Design review of a minibinder against an Actinomycetes GP-PDE domain-containing protein

The binder covers a strand, a short loop and a neighboring helix near the C-terminus of the target, a GP-PDE domain-containing protein from an Actinomycetes bacterium. Structures are computed, and each effect reflects how a model rates the predicted interface, with nothing measured.

Target sequence: MLDWRAPVLENARKASELGLQAIHPHFLTVDQAVMDQAHAWGLAVNVWTVNKAEDINSMLDMGADTIITDDPALGLQELAKRS

Starting binder, 94 residues: DRLLKAELSLPRRDERGRPEVKVAIQVDRPDASEERVERAVRGFAEELAELVRRRGLALRVVFELRPRAASPRVRRRFERLARELQREIDAELQ

Predicted complex (target, then binder):
């Protein structure tokens, strides 16, 4: 059975072994398990490109460290609602 | 025709305990003139200032410009612009 998480997790493991500080996965490849594992390896998770409010909030709920977006005003608006 | 891309780092706390979001702006078009870039950045900053004013955001916005491949002259110009924009945004939080 194909585990679609495996490429993202393998890249995260390699990043950690290389001493990198963050991974930059496409937001659709990240779920809570990927997020938790990356954080356990000491990596920040910076997701791209998140342009819809529902997707921004989903990534924030999972614990994303940085949201990369084409609509920063929308992103700030969503972040402010959660503060 | 996206000239700018933004990185929004999640809320941290400033020295007063207020939530703080860093907005790092990259120029995403290497062929854009400095005048066009400056105009876009100022328009964006006015949009943020209006959002802060209208919505009363309960967080501090820290603004950063990241020119990719820039001479020392261009870097200084963007650094000055970033300071101007930060002052404008901070004024809206008062």
């Amino acid at each position: 059975m194909l585990d679609w998480r495996a490429p993202v997790l393998e890249n995260a493991r390699k990043a950690s072994e290389l001493g990198l500080q963050a991974i930059h996965p496409h937001f659709l490849t990240v779920d809570q398990a990927v997020m938790d594992q990356a954080h356990a390896w000491g990596l920040a998770v910076n997701v791209w490109t998140v342009n819809k409010a529902e997707d921004i909030n989903s990534m924030l709920d999972m614990g994303a460290d940085t949201i990369i977006t084409d609509d920063p005003a929308l992103g700030l608006q969503e972040l402010a609602k959660r503060s | 025709d996206r000239l700018l891309k933004a990185e929004l780092s999640l809320p941290r706390r400033d020295e007063r305990g207020r939530p703080e979001v860093k907005v790092a702006i990259q120029v995403d078009r290497p062929d854009a003139s400095e005048e066009r870039v400056e105009r876009a950045v100022r328009g964006f900053a006015e949009e943020l200032a209006e959002l802060v004013r209208r919505r009363g955001l309960a967080l501090r916005v820290v603004f950063e410009l990241r020119p990719r491949a820039a001479s020392p002259r261009v870097r200084r110009r963007f650094e000055r612009l970033a300071r101007e924009l930060q002052r404008e945004i901070d004024a809206e939080l008062q």

The binder's first strand pairs with the target's backbone at Asp65, Ile67 and Thr69, while its sheet and first helix cover the target's Pro72, Leu76, Leu79 and Ala80. Below, residues numbered 65 or above are the target's, and lower numbers are the binder's. Each design is compared with the parent, the best sequence so far.

Design 1 makes F44Y and L48V in the binder's first helix, where Phe44 rests on Pro72 and Leu48 on Ala73 and Leu76. Predicted binding is essentially unchanged, and the parent stays. Tyr44 adds a hydrogen bond to the Asp70 backbone while Val48 loses Ala73, so gain and loss may cancel.

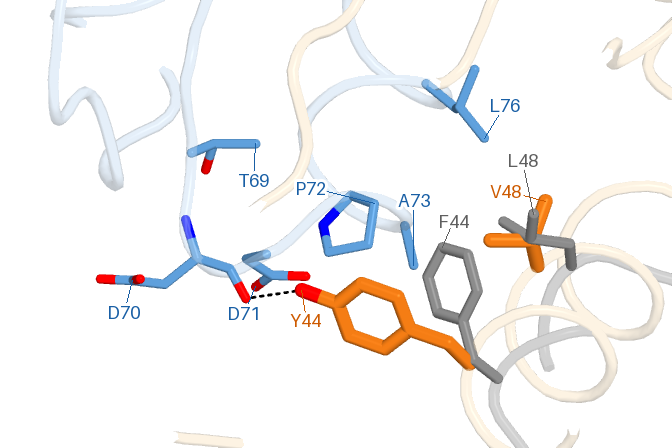
F44Y and L48V near Asp70, Pro72, Ala73 and Leu76, with old side chains gray, new ones orange and target residues blue. Throughout, dashed lines are the polar contacts of just the one model drawn; some don't hold up in repeat predictions, and the text doesn't count them.

Design 2 combines P19L and V37I, at positions with no steady target contact, with L48I, at the leucine covering Ala73 and Leu76. It ranks higher and becomes the parent. Leu19 reaches Ser83, Ile48 shifts onto Pro72, and Ile37 stays off the target. The unchanged Glu7 gains a hydrogen bond to Thr66, and Leu59 meets Leu76. Broader coverage may explain the gain, though no swap is isolated.

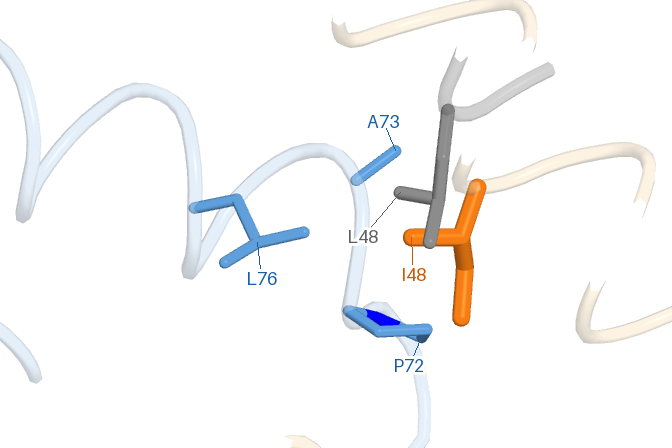
L48I beside Pro72, Ala73 and Leu76.

Design 3 carries A6V, L8M and F44G. Ala6 and Phe44 both touch Pro72, and Leu8 lies against Thr69, Pro72, Gly75, Leu76 and Leu79. Predicted binding is sharply reduced. Strand pairing survives, but Gly44 leaves Pro72, Met8 loses Thr69, and Val21 and Val23 lose Leu76. Removing the aromatic ring probably hollows out the hydrophobic interface.

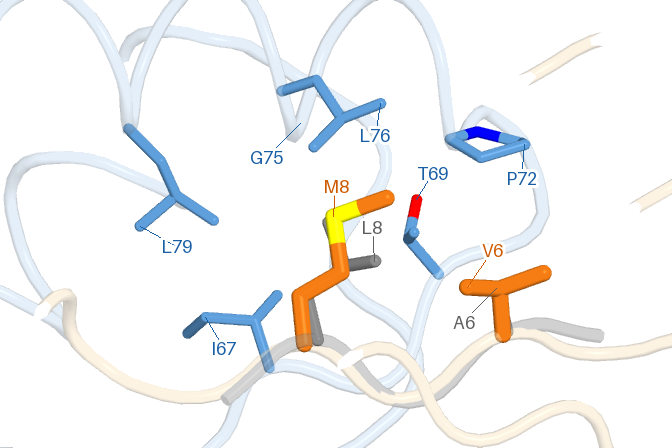
L8M and A6V near Ile67, Thr69, Pro72 and Leu76.

Design 4 makes R2Q, E7A and L57F. Arg2 hydrogen-bonds to the Asp70 backbone, Glu7 touches Thr66 and Ile68, and Leu57 covers Leu76 and Ala80. It ranks far lower. Gln2 leaves the target, Ala7 only grazes its strand, Phe57 keeps just Ala80, and Arg55 loses its hydrogen bond to Gln77. Loosening both ends of the interface may be the cost.

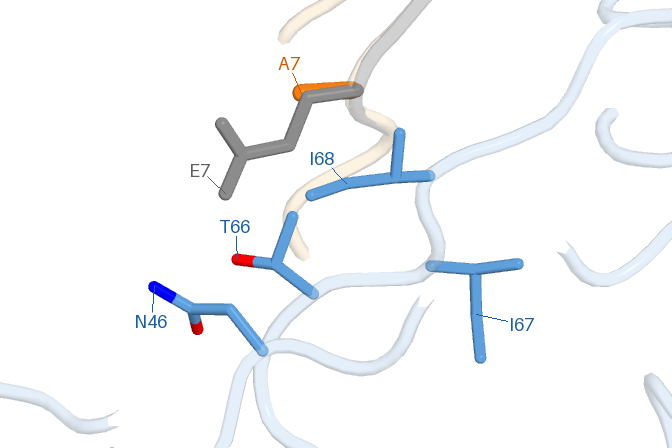
E7A opposite Thr66, Ile67 and Ile68.

In design 5, E7S replaces the glutamate bonded to Thr66, L19P the leucine on Ser83, and L59V the leucine on Leu76 and Ala80. By the model, it is less likely to bind. Ser7 and Val59 are left with faint contacts and Pro19 with no steady one, suggesting too little reach.

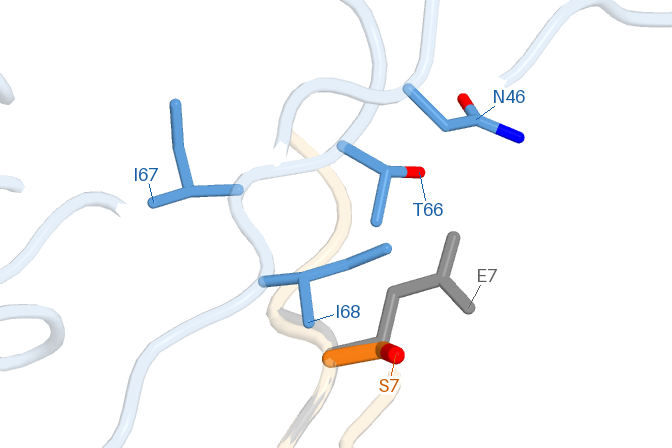
E7S opposite Thr66, Ile67 and Ile68.

Design 6 tries R2K, A6G and E7Q, at residues touching Asp70, Pro72 and the Thr66–Ile68 stretch respectively. It ranks lower. Lys2 hardly meets Asp70, Gly6 keeps its backbone bond but loses Pro72, and Gln7 retains only Ile68. Glycine also tends to destabilize strands, which may contribute.

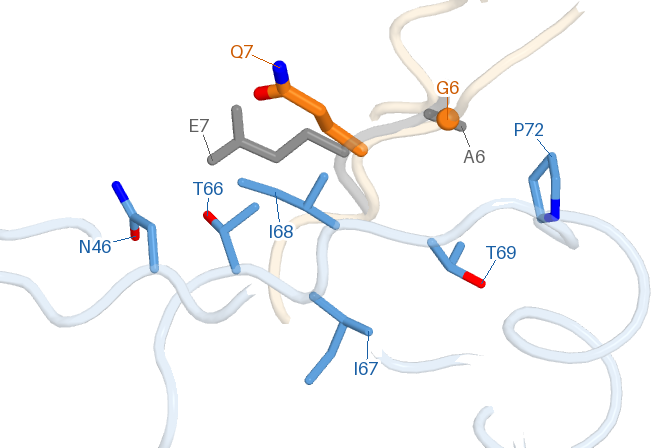
A6G and E7Q along Thr66, Ile68, Thr69 and Pro72.

Design 7 pairs K5N with L59N. Lys5 lies on Ile68 and forms a salt bridge with Asp70, while Leu59 covers Leu76 and Ala80. Predicted binding is greatly reduced, and the model cannot place the binder with confidence. A polar amide facing that hydrophobic patch is a plausible cause.

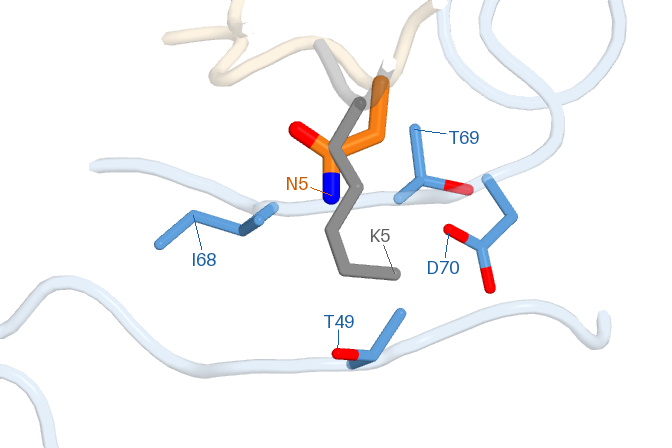
K5N near Ile68, Thr69 and Asp70.

Design 8 brings E7M, R55K and L59A. Glu7 hydrogen-bonds to Thr66 and Arg55 to Gln77, and Leu59 sits on Leu76 and Ala80. The result ranks much lower. Met7 still lies against the strand, but both hydrogen bonds go and Ala59 loses the target. With the valine and asparagine results, this suggests position 59 needs a full-sized hydrophobic side chain.

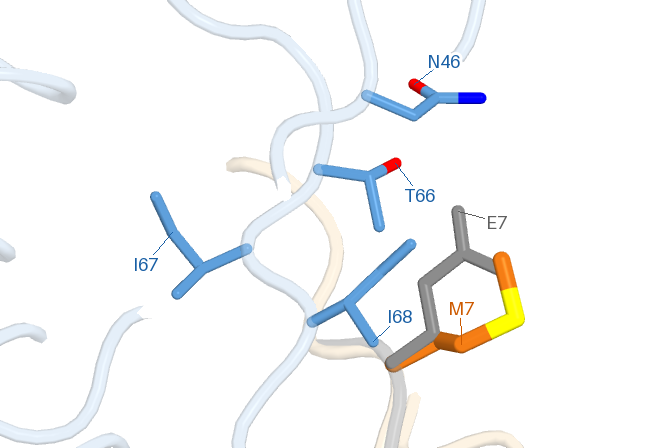
E7M opposite Thr66, Ile67 and Ile68.

Design 9 makes A6E, L19R and F44Y, where Ala6 and Phe44 touch Pro72 and Leu19 touches Ser83. By the model, binding is far less likely, and no reliable arrangement emerges. Tyr44 is tolerated in design 1, so suspicion falls on the new charges, particularly a glutamate pressed against Pro72.

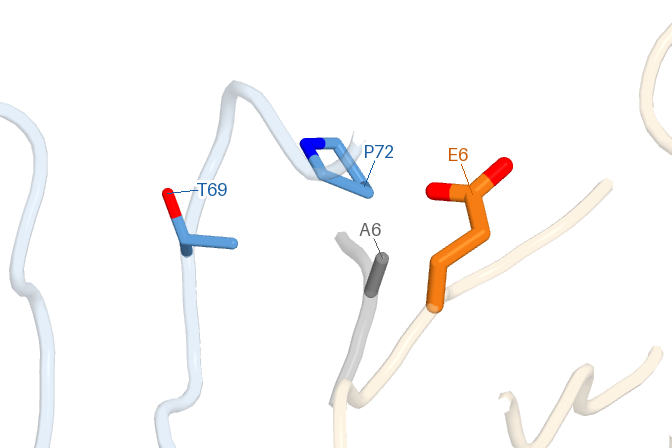
A6E beside Thr69 and Pro72.

Design 10 introduces A6M, V23T and I48S. Ala6 and Ile48 contact Pro72, and Val23 contacts Leu76. It ranks far below the parent, with the binder's placement uncertain. Methionine may crowd the paired strands, while the new hydroxyl groups probably suit this nonpolar surface poorly.

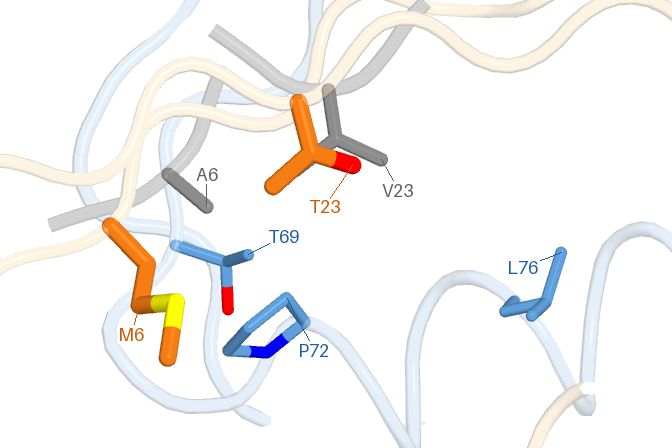
A6M and V23T near Thr69, Pro72 and Leu76.

Design 11 has L4V, A6T and R13D along the first strand. Leu4 brushes Asp70, Ala6 pairs with Thr69 and touches Pro72, and Arg13 brushes Ser83. Predicted binding is heavily reduced, without a dependable model of the complex. Threonine may be too bulky beside Pro72, or Asp13 may be repelled by the target's terminal carboxylate.

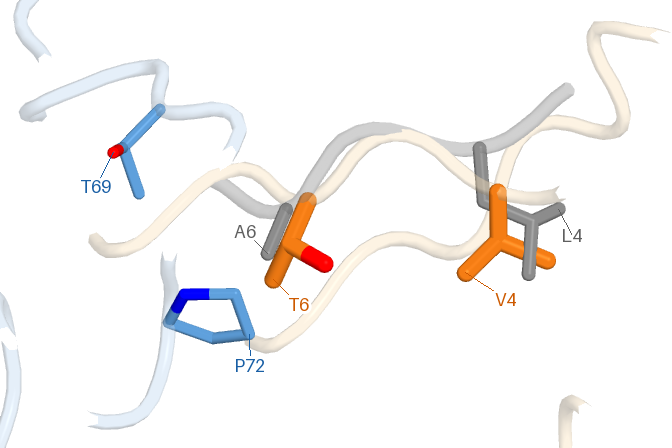
A6T beside Thr69 and Pro72.

Design 12 combines K5S, A6M and L19G, at residues touching Ile68 and Asp70, Pro72, and Ser83 respectively. It ranks far lower, and the model settles on no convincing complex. Every design that enlarges Ala6 fares badly, consistent with a tight space, although other swaps always accompany it.

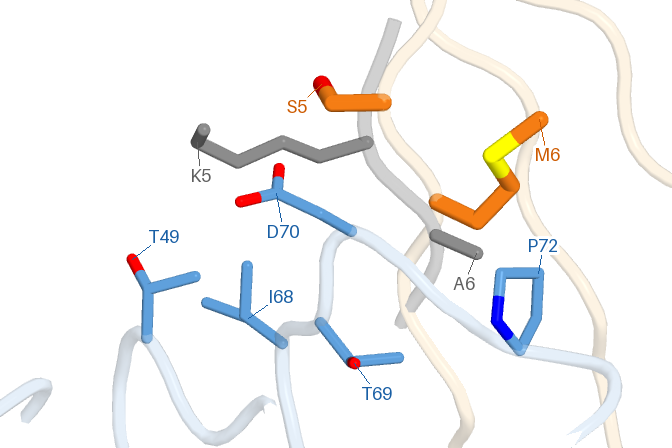
A6M and K5S near Ile68, Thr69, Asp70 and Pro72.

Design 13 makes K5T, P11L and L51A. Lys5 touches Ile68 and bridges to Asp70, Pro11 rests on Leu79, and Leu51 on Ala73. Predicted binding is improved, making this the parent. The new residues touch the target little or not at all. However, Arg2 trades its backbone hydrogen bond for a salt bridge with Asp70, Ser9 replaces Glu7 in bonding to Thr66, and Arg13 bonds to the Arg82 backbone. Threonine and leucine suit strands better than lysine and proline, so the benefit may be a better-seated strand.

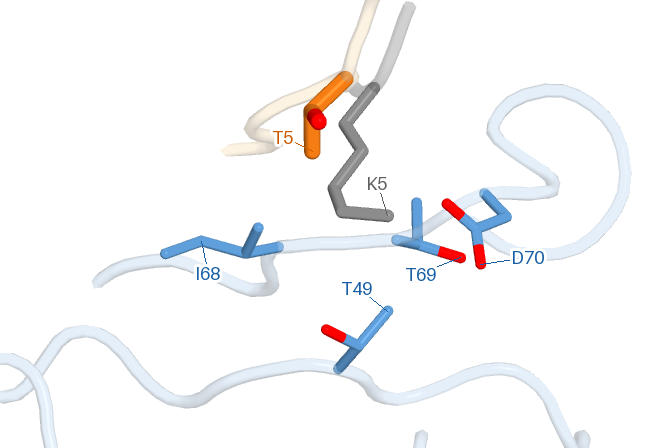
K5T near Ile68, Thr69 and Asp70.

Design 14 tests F44R and R55H, replacing the ring on Pro72 and the arginine hydrogen-bonded to Gln77. It ranks lower. Arg44 keeps Pro72 and bonds to the Asp70 backbone, while His55 lies on Gln77 and Ala80 without a hydrogen bond. Leu8 loses Thr69 and Leu79, hinting at disturbed central packing.

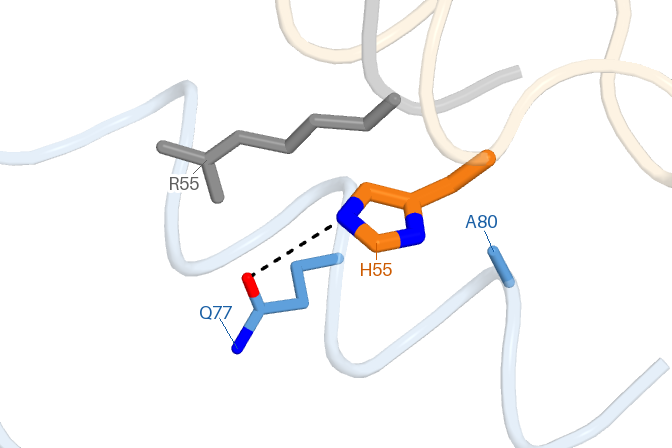
R55H near Gln77 and Ala80, with the old binder laid onto the new pose.

Design 15 makes F44R, V52I and V62P. Phe44 covers Pro72, Val52 grazes Leu76, and Val62, in the third strand, has no steady target contact. Predicted binding is reduced. Arg44 still meets Pro72, Ile52 and Pro62 are off the target, and Glu47 comes near the like-charged Asp71. Arginine may be a poor substitute for the ring, and proline may disrupt the sheet.

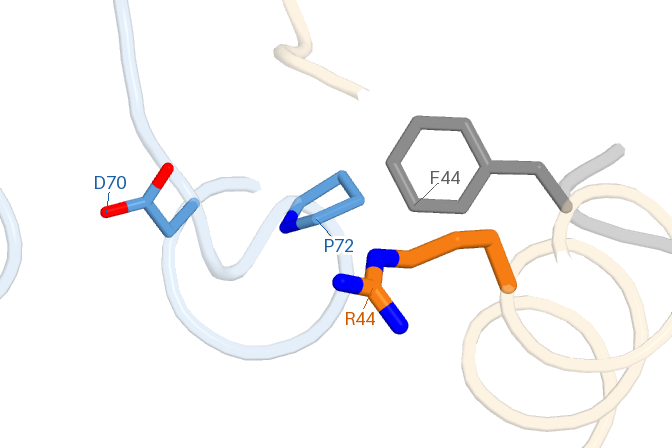
F44R beside Asp70 and Pro72.

Design 16 pairs E7A with R55D. In this parent Glu7 touches only Ile68, and Arg55 hydrogen-bonds to Gln77. The design is more likely to bind, by the model, and becomes the parent. Ala7 skims the strand, Asp55 keeps a hydrogen bond to Gln77, whose amide can donate or accept, and Arg13 loses its bond to Arg82. These contacts do not explain the gain. Still, E7A is tolerated here, so design 4 may suffer from its other swaps or from losing a Thr66 bond that Glu7 no longer makes.

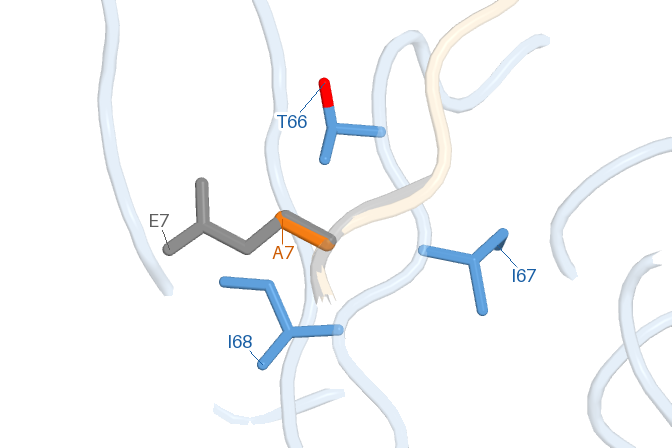
E7A opposite Thr66, Ile67 and Ile68.

Design 17 carries R13H and I25L. Arg13 lightly touches Arg82 and Ser83, and Ile25, in the second strand, has no steady target contact. It ranks much lower. Neither new residue engages the target, Ile48 moves from Pro72 to Leu76, and Leu57 loses Ala80. Altered packing within the binder could be responsible.

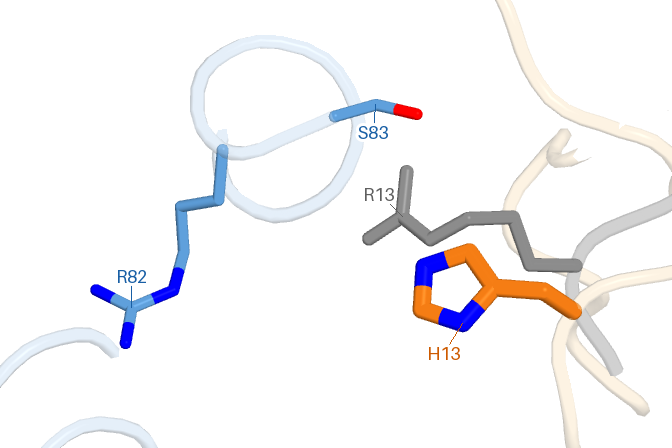
R13H near Arg82 and Ser83.

Design 18 makes Q26W and V52L, where Gln26 grazes Ile68 and Val52 grazes Leu76. Predicted binding is strongly reduced. Neither larger side chain holds a target contact, while Ile48 gains Leu76 and Ala51 gains Ala73. The contacts leave the drop unexplained.

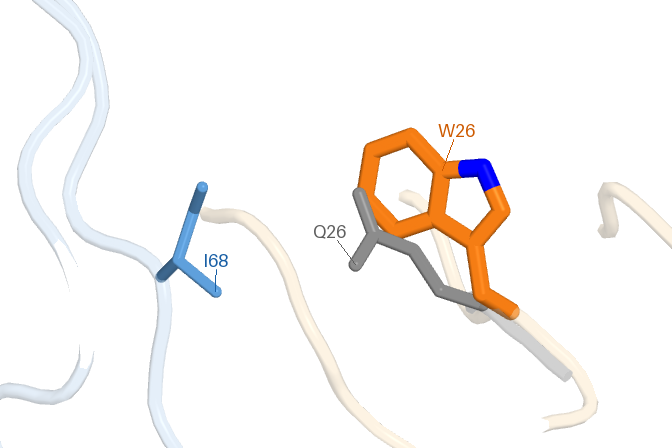
Q26W near Ile68.

Design 16 is the best overall, ranking far higher than the start with a confidently predicted interface. It carries K5T, E7A, P11L, P19L, V37I, L48I, L51A and R55D.

Final sequence: DRLLTAALSLLRRDERGRLEVKVAIQVDRPDASEERIERAVRGFAEEIAEAVRRDGLALRVVFELRPRAASPRVRRRFERLARELQREIDAELQ

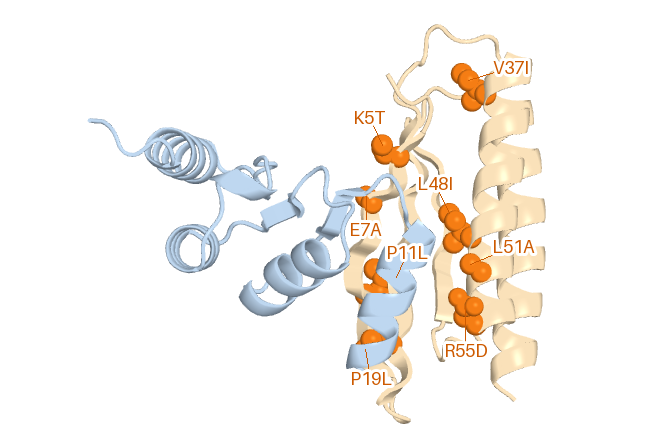
The final complex, with the target pale blue, the binder pale orange and side chains that differ from the start as orange spheres.

The predictions favor a binder strand paired with the target's Ile67 and Thr69, with a small alanine at position 6 and leucine at 8 reaching across the target's helix. Around them, they favor nonpolar cover: an aromatic ring at 44 and isoleucine at 48 on Pro72, valines at 21 and 23 on Leu76, and leucines at 57 and 59 on Leu76 and Ala80. At the rim, the preferred binder has Arg2 against Asp70, a hydrogen-bonding partner for Gln77 at 55, and Leu19 on Ser83. Positions 5 and 7 can do without long charged side chains.

The predictions argue against enlarging Ala6, shrinking Leu59, putting glycine or arginine at 44, and placing polar groups over Pro72 or Leu76. Extra bulk at 26 and 52 also accompanies lower rankings. Because every design combines swaps, each of these single-position preferences remains an inference.